# A nanobody against a Synechococcus Hfq-related protein

How do you hold on to a surface made largely of loops, where charged side chains and exposed backbone surround a few hydrophobic groups? Water suits those polar groups well, so a binder has to offer something in exchange for displacing it. That is the problem posed by our target, an Hfq-related domain-containing protein from an unclassified Synechococcus.

Here is the target: MDNPYTDRRGPILDTTQPGIRHIQDMIREHKPVSVLIQSGSELEGVILWQDLEYIGLQHEDGRPLMLINRRSISMLRALG

And here is the starting nanobody: EVQLVESGGGLVQAGGSLRLSCVASGITLSGSFTAWYRQPPGNERDWVATIHKSNTYYADSVKGRFTVSRDNAKNTLYLQMNSLEPEDTATYYCWDSRKEIWGQGTLVTVSS

Structure prediction before any mutation:
Amino acid sequence: MDNPYTDRRGPILDTTQPGIRHIQDMIREHKPVSVLIQSGSELEGVILWQDLEYIGLQHEDGRPLMLINRRSISMLRALG
Amino acid sequence: EVQLVESGGGLVQAGGSLRLSCVASGITLSGSFTAWYRQPPGNERDWVATIHKSNTYYADSVKGRFTVSRDNAKNTLYLQMNSLEPEDTATYYCWDSRKEIWGQGTLVTVSS
């Protein structure tokens, strides 16, 4: 079998990092979260996915998904 | 104006069942993520279940015992709780994502 490293391009999520795993659990559970961004705005909703640069947060149907830059997050927590 | 009103709580023996209701006014639940939470006495509020469209999601501690559902015609969220245990004793709240609001809560007490 060919070496998969030579065939793979681009970065992938490092699921050995606890923060990545914690967010993956929130996504799987669809538990509501609160996201505080650096501007001071606080956003509530459900995280549908994450990648290396963004978290996809949905507030309600019929509105565009919010792409939150990971570097703009001051705090992310489960709502409750 | 916009509110969520929980009802259906009460005293029940372990092994029993209860159905909680959360009636929404001023918003339509069908376009939201809606969730049940619970706050045991002296503890923080814990997530219980989420429903969005036809998909349901549950905390591990309640899987197989609790069922969340929604009646869009009545704009009402339900939580059917079966096989209740004393550890389920809590004030139960509903939450809606669209207006980011909570209900007032309904108390469930499970006696041994």

Numbering runs sequentially along each chain and follows no antibody scheme. Every structure and binding outcome here is computed, and none has been measured. Each variant is built on the best design so far, which we call the parent.

## The aromatic contacts and CDR3

We begin with Phe33→Ile in the binder's CDR1, together with Tyr57→Asn in CDR2. The complex is predicted to be far looser than the parent's. In the parent, Phe33 rests against the target's Val46, Gln58 and His59, while Tyr57 lies on target Glu29 and His30 and hydrogen-bonds to that histidine. Without the two rings, the binder has no reliable placement, and we cannot separate their contributions.

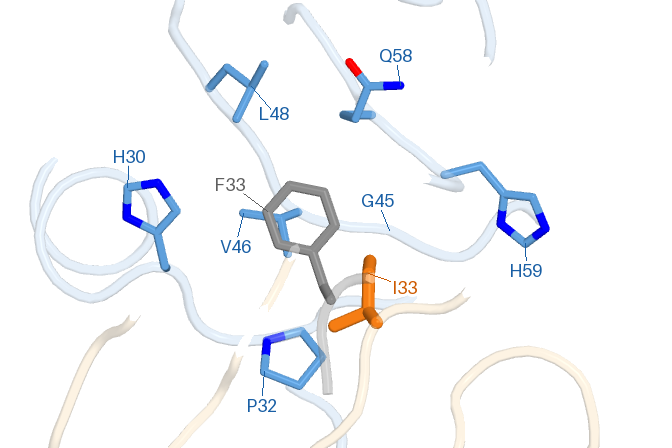
Phe33→Ile near target Val46, Gln58 and His59, with the old side chain gray, the new one orange and the target's residues blue. These views use one predicted model apiece and draw its polar contacts as dashes; a bond that most other predictions lack is treated as absent in the text.

Now take Glu100→His in CDR3. This form is expected to grip about as tightly as the parent. Both side chains touch target Glu44 and His59, and histidine replaces a like-charge encounter with Glu44 by a hydrogen bond. Meanwhile, binder Trp102 loses contact with target Gly80, perhaps offsetting the benefit. We keep the glutamate.

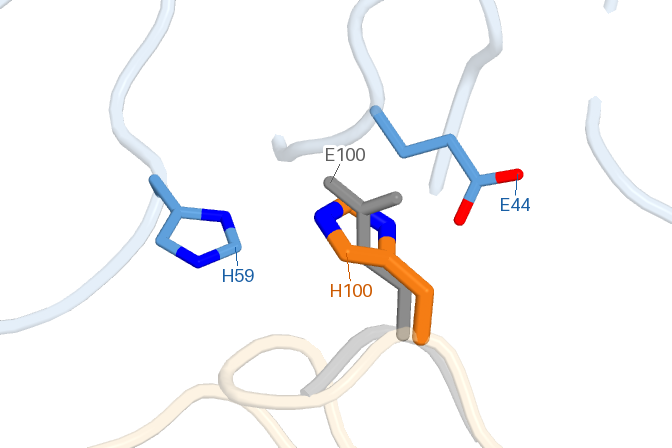
Glu100→His beside target Glu44 and His59.

For Tyr57→Ala alone, the prediction is much weaker binding. No convincing complex emerges. A methyl group can neither cover target Glu29 and His30 nor supply the hydrogen bond, which suggests that the binder depends on the ring's contacts.

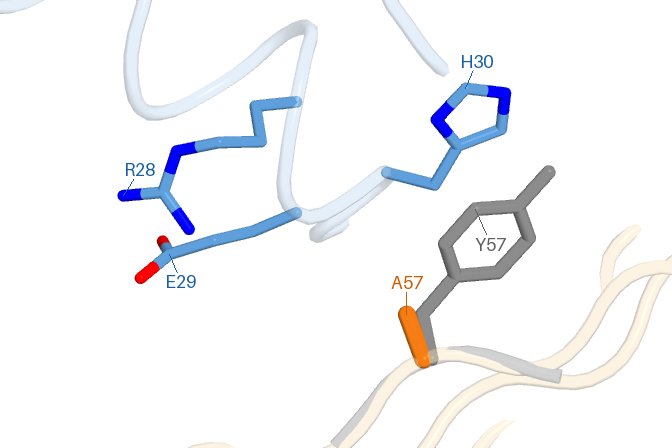
Tyr57→Ala, overlaid on the parent's pose, with target Arg28, Glu29 and His30.

With Trp95→Met in CDR3, the modelled complex is tighter than the parent's. Methionine touches the same target residues as tryptophan, Pro32 and Leu79, but its neighbours adjust. Binder Ser32 gains a hydrogen bond to the backbone of target His59, and binder Arg98 settles against that histidine. Binder Ser97 gives up its hydrogen bonds to His59 and meets Pro32, which binder Tyr37 leaves. A slimmer, flexible side chain may let the surfaces fit better. Met95 is carried forward.

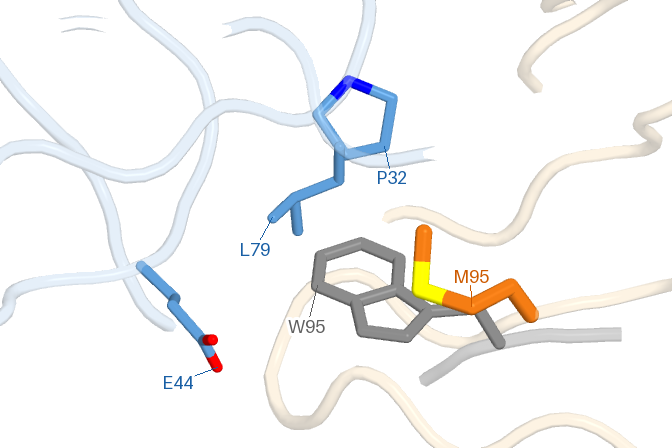
Trp95→Met among target Pro32, Glu44 and Leu79.

## CDR1, CDR2 and the target loops they face

Next comes Ser30→Leu in CDR1. This form is predicted to hold the target less tightly. Serine only grazes target Asp61, and leucine finds no lasting partner. The hydrogen bond from binder Ser32 to target His59 also disappears, though these small changes do not fully explain the result. Ser30 stays.

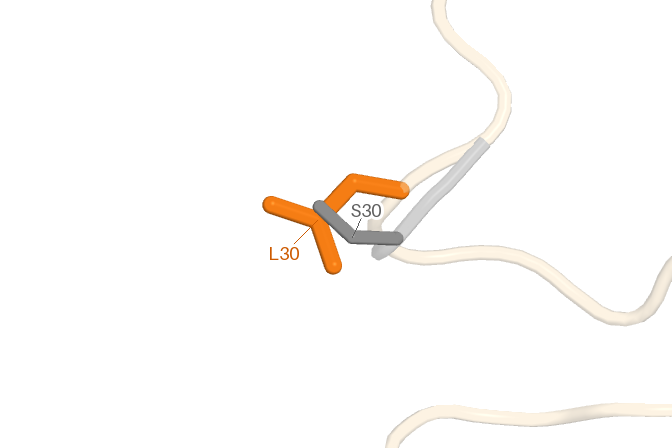
Ser30→Leu, with no target residue near enough to be drawn.

Pair Gly31→Arg with Tyr57→Trp, and the computed outcome is tighter binding. Arg31 keeps glycine's backbone hydrogen bond with target Asp61 and adds a salt bridge to target Glu60. Trp57 preserves the packing on target Glu29 and His30, along with the hydrogen bond to His30. Binder Ser32 loses its hydrogen bond here too, so that bond seems dispensable. The gain could come from the added charge, the broader ring or both, and both substitutions enter the parent.

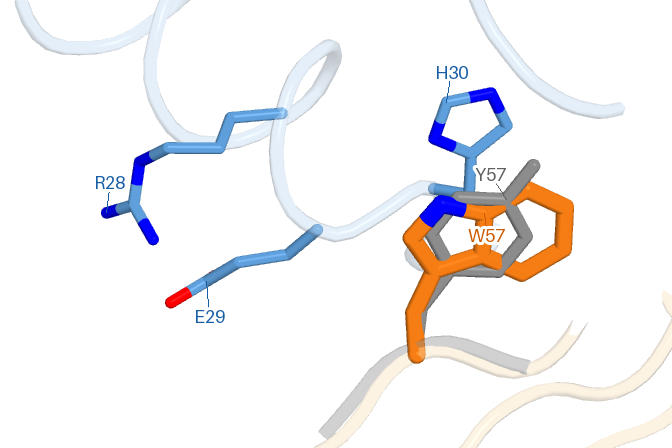
Tyr57→Trp beside target Arg28, Glu29 and His30.

With Arg31→Leu and Phe33→Trp, we get a complex predicted to be far looser. The binder sits differently, and Leu31 has neither the salt bridge nor any other stable contact. In this parent, Phe33 lies against target His30, Val46 and Gln58. Trp33 instead meets target Lys31, Pro32 and Leu79, hydrogen-bonding to the Leu79 backbone. The larger ring may not fit the original site, but the lost charge could matter too.

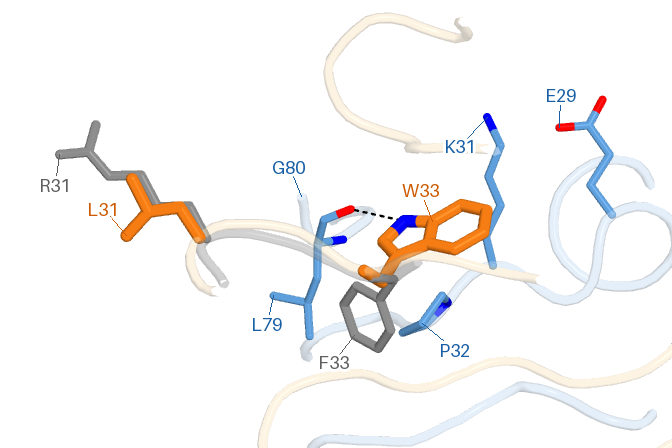
Phe33→Trp and Arg31→Leu, with the parent overlaid on the new pose, near target Lys31, Pro32 and Leu79.

The form carrying Arg31→Glu and Ala35→Pro is expected to grip far less tightly. It cannot be placed with confidence, so we reason from the parent. Glutamate would bring negative charge toward target Glu60 and Asp61. Proline, replacing an alanine that touches target Pro32, removes a backbone hydrogen-bond donor and could distort the binder. Either might be enough.

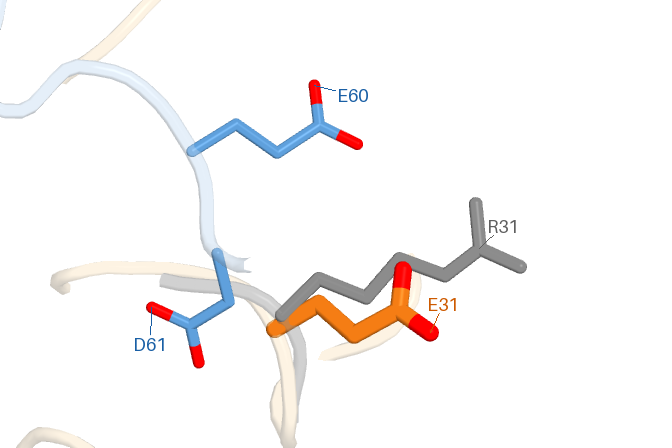
Arg31→Glu, overlaid on the parent's pose, with target Glu60 and Asp61.

## Backbone contacts and the acidic edge

Consider Thr50→Lys in CDR2 with Ser97→Asn in CDR3. The prediction is a much looser binder, with no dependable docking position. In the parent, Thr50 hydrogen-bonds to the backbone of target His30, while Ser97 touches target Pro32 and pairs backbone to backbone with target Gly45. Such bonds need a close approach, which longer side chains may obstruct.

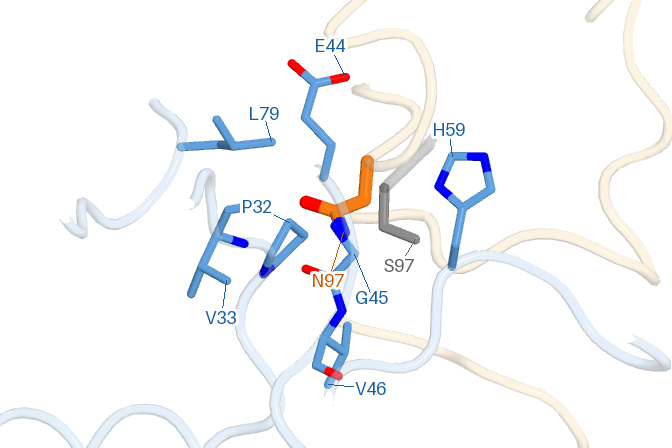
Ser97→Asn, overlaid on the parent's pose, near target Pro32, Gly45 and His59.

Combining Arg31→Gly with His52→Gly gives a far looser modelled complex. Its geometry is uncertain, but the side chains removed supply the salt bridge to target Glu60 and, from CDR2, packing and a hydrogen bond to target Asp61. Earlier parents manage with Gly31, so suspicion falls on losing His52, although that substitution is not tested alone.

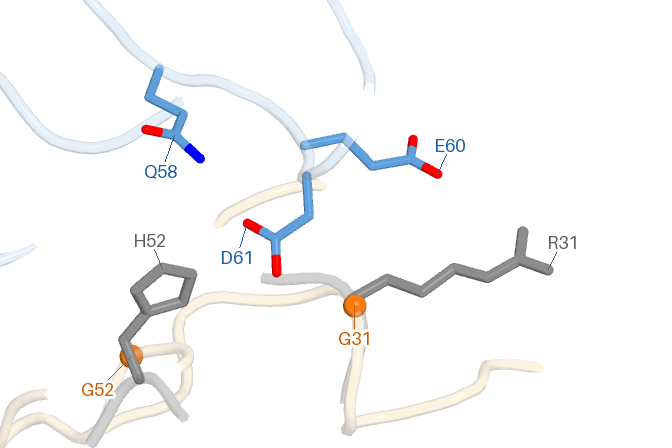
His52→Gly and Arg31→Gly, overlaid on the parent's pose, with target Gln58, Glu60 and Asp61.

In CDR3, the Lys99→Asp form is computed to hold on much more weakly. Lysine only brushes target Glu44, so direct contacts hardly explain why the variant finds no clear placement. One possibility is repulsion, since aspartate adds an acid beside binder Glu100, already close to Glu44.

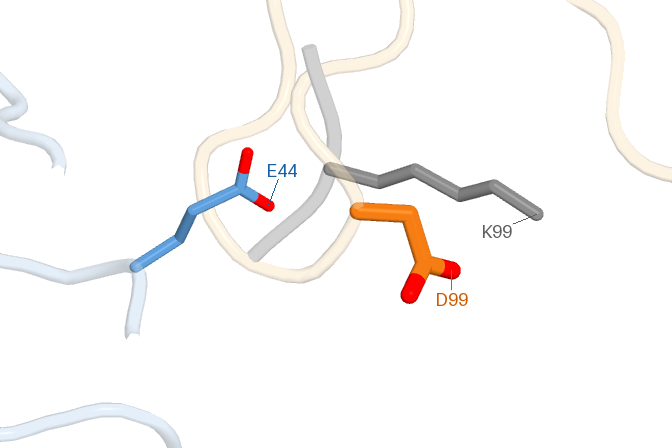
Lys99→Asp, overlaid on the parent's pose, near target Glu44.

## Around the target's His30 and Glu60

Back in CDR1, we try Phe33→Tyr, and predicted binding is far weaker. The ring leaves target His30, Val46 and Gln58 for target Pro32 and Leu79, much as tryptophan does. Only a hydroxyl has been added, so the original site may lack either room or a polar partner for it.

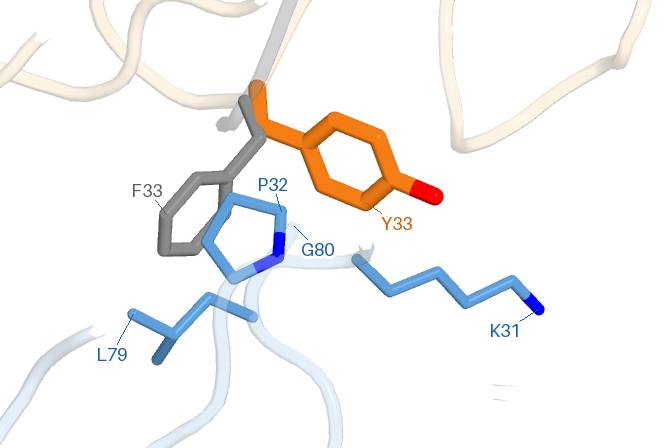
Phe33→Tyr, with the parent overlaid on the new pose, near target Pro32 and Leu79.

The complex bearing Arg31→Val and Lys53→Tyr is expected to be much looser than the parent's. No trustworthy arrangement appears. Valine cannot form the salt bridge to target Glu60, and tyrosine replaces a CDR2 lysine at the fringe of target Asp61. Removing two positive charges beside an acidic loop plausibly costs attraction, though we cannot apportion the loss.

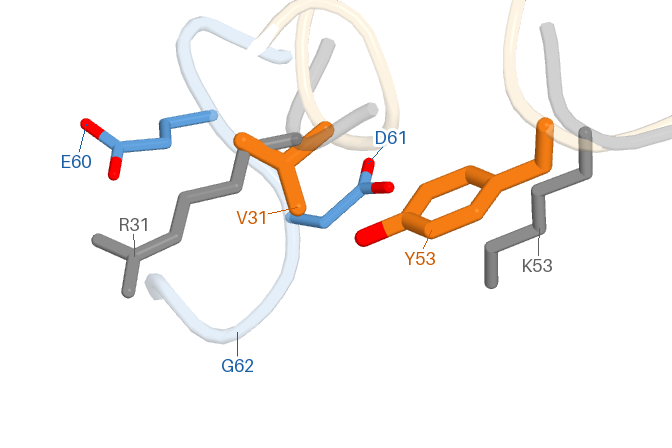
Arg31→Val and Lys53→Tyr, overlaid on the parent's pose, with target Glu60, Asp61 and Gly62.

The Thr50→Leu form has a far weaker predicted grip and no well-defined position on the target. Threonine both touches target His30 and hydrogen-bonds to its backbone. Leucine has no hydroxyl for that bond, and its bulk may crowd the loop.

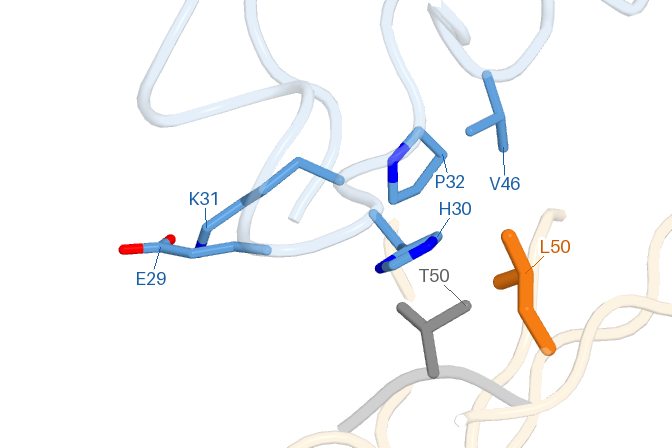
Thr50→Leu near target His30, Lys31, Pro32 and Val46.

For Thr50→Ser, the computed result is also much looser binding. Serine keeps a hydroxyl, yet no reliable complex forms. Threonine's methyl group may provide packing against target His30 or hold the hydroxyl in position. A need for both shape and hydrogen bonding would also fit the leucine and lysine variants.

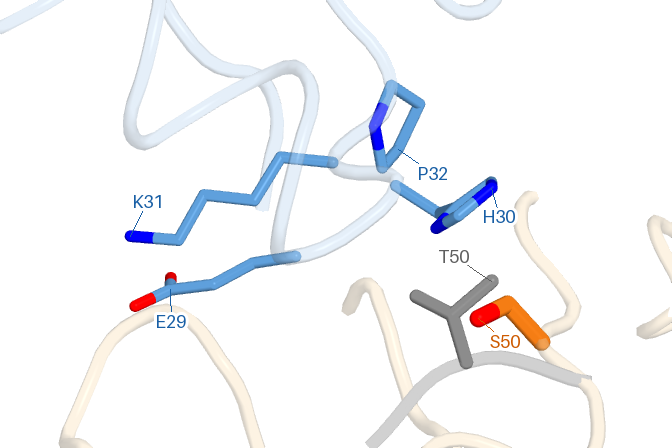
Thr50→Ser near target Glu29, His30, Lys31 and Pro32.

With Phe33→Tyr and Arg98→Glu together, the complex is predicted to be far looser, and its arrangement is unresolved. The parent's Arg98 lies against target His59 and forms a salt bridge with target Glu60, which glutamate would probably repel. But Tyr33 alone already brings a large loss, so the cost of reversing the charge remains unknown.

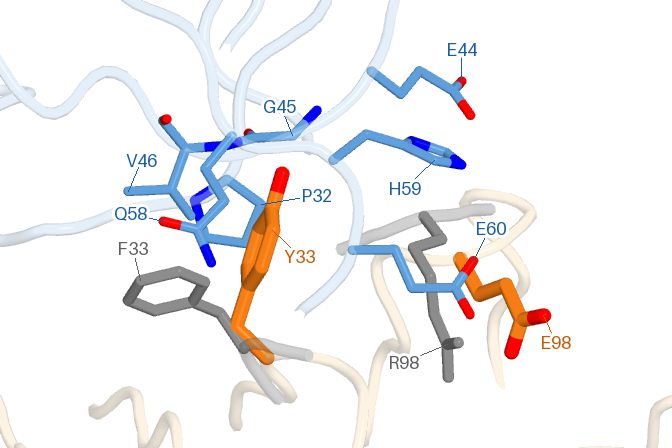
Phe33→Tyr and Arg98→Glu, overlaid on the parent's pose, near target Val46, Gln58, His59 and Glu60.

## The whole interface

The best design carries Gly31→Arg, Tyr57→Trp and Trp95→Met. It is predicted to bind far better than the starting nanobody, with moderate confidence in the modelled interface.

Its sequence is: EVQLVESGGGLVQAGGSLRLSCVASGITLSRSFTAWYRQPPGNERDWVATIHKSNTWYADSVKGRFTVSRDNAKNTLYLQMNSLEPEDTATYYCMDSRKEIWGQGTLVTVSS

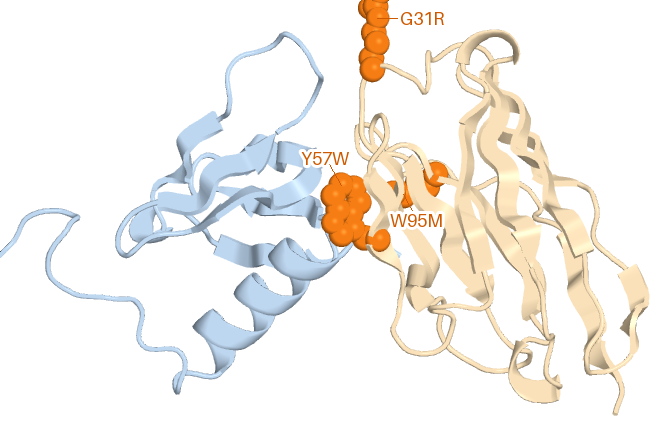
The whole final complex, with the target pale blue, the binder pale orange, and binder Arg31, Trp57 and Met95 as orange spheres.

So what does this target want? Around its His30, the predictions favor a binder with phenylalanine at 33, threonine at 50 and a hydrogen-bonding aromatic ring at 57. Against its Pro32 and Leu79, they favor methionine over tryptophan at 95. Binder Ala35 sits alongside, while the untested framework residues Tyr37, Arg45 and Trp102 cover the target's C-terminus.

Facing target Glu60 and Asp61, the favored design offers positive charge and hydrogen bonding through Arg31, Arg98 and His52, although that evidence comes from paired substitutions. The predictions argue against adding acids near the target's acidic edge, including at binder position 99, and against leucine at 30 or removing the ring at 57. At 33 and 50, they disfavor even one added hydroxyl or one missing methyl group, respectively.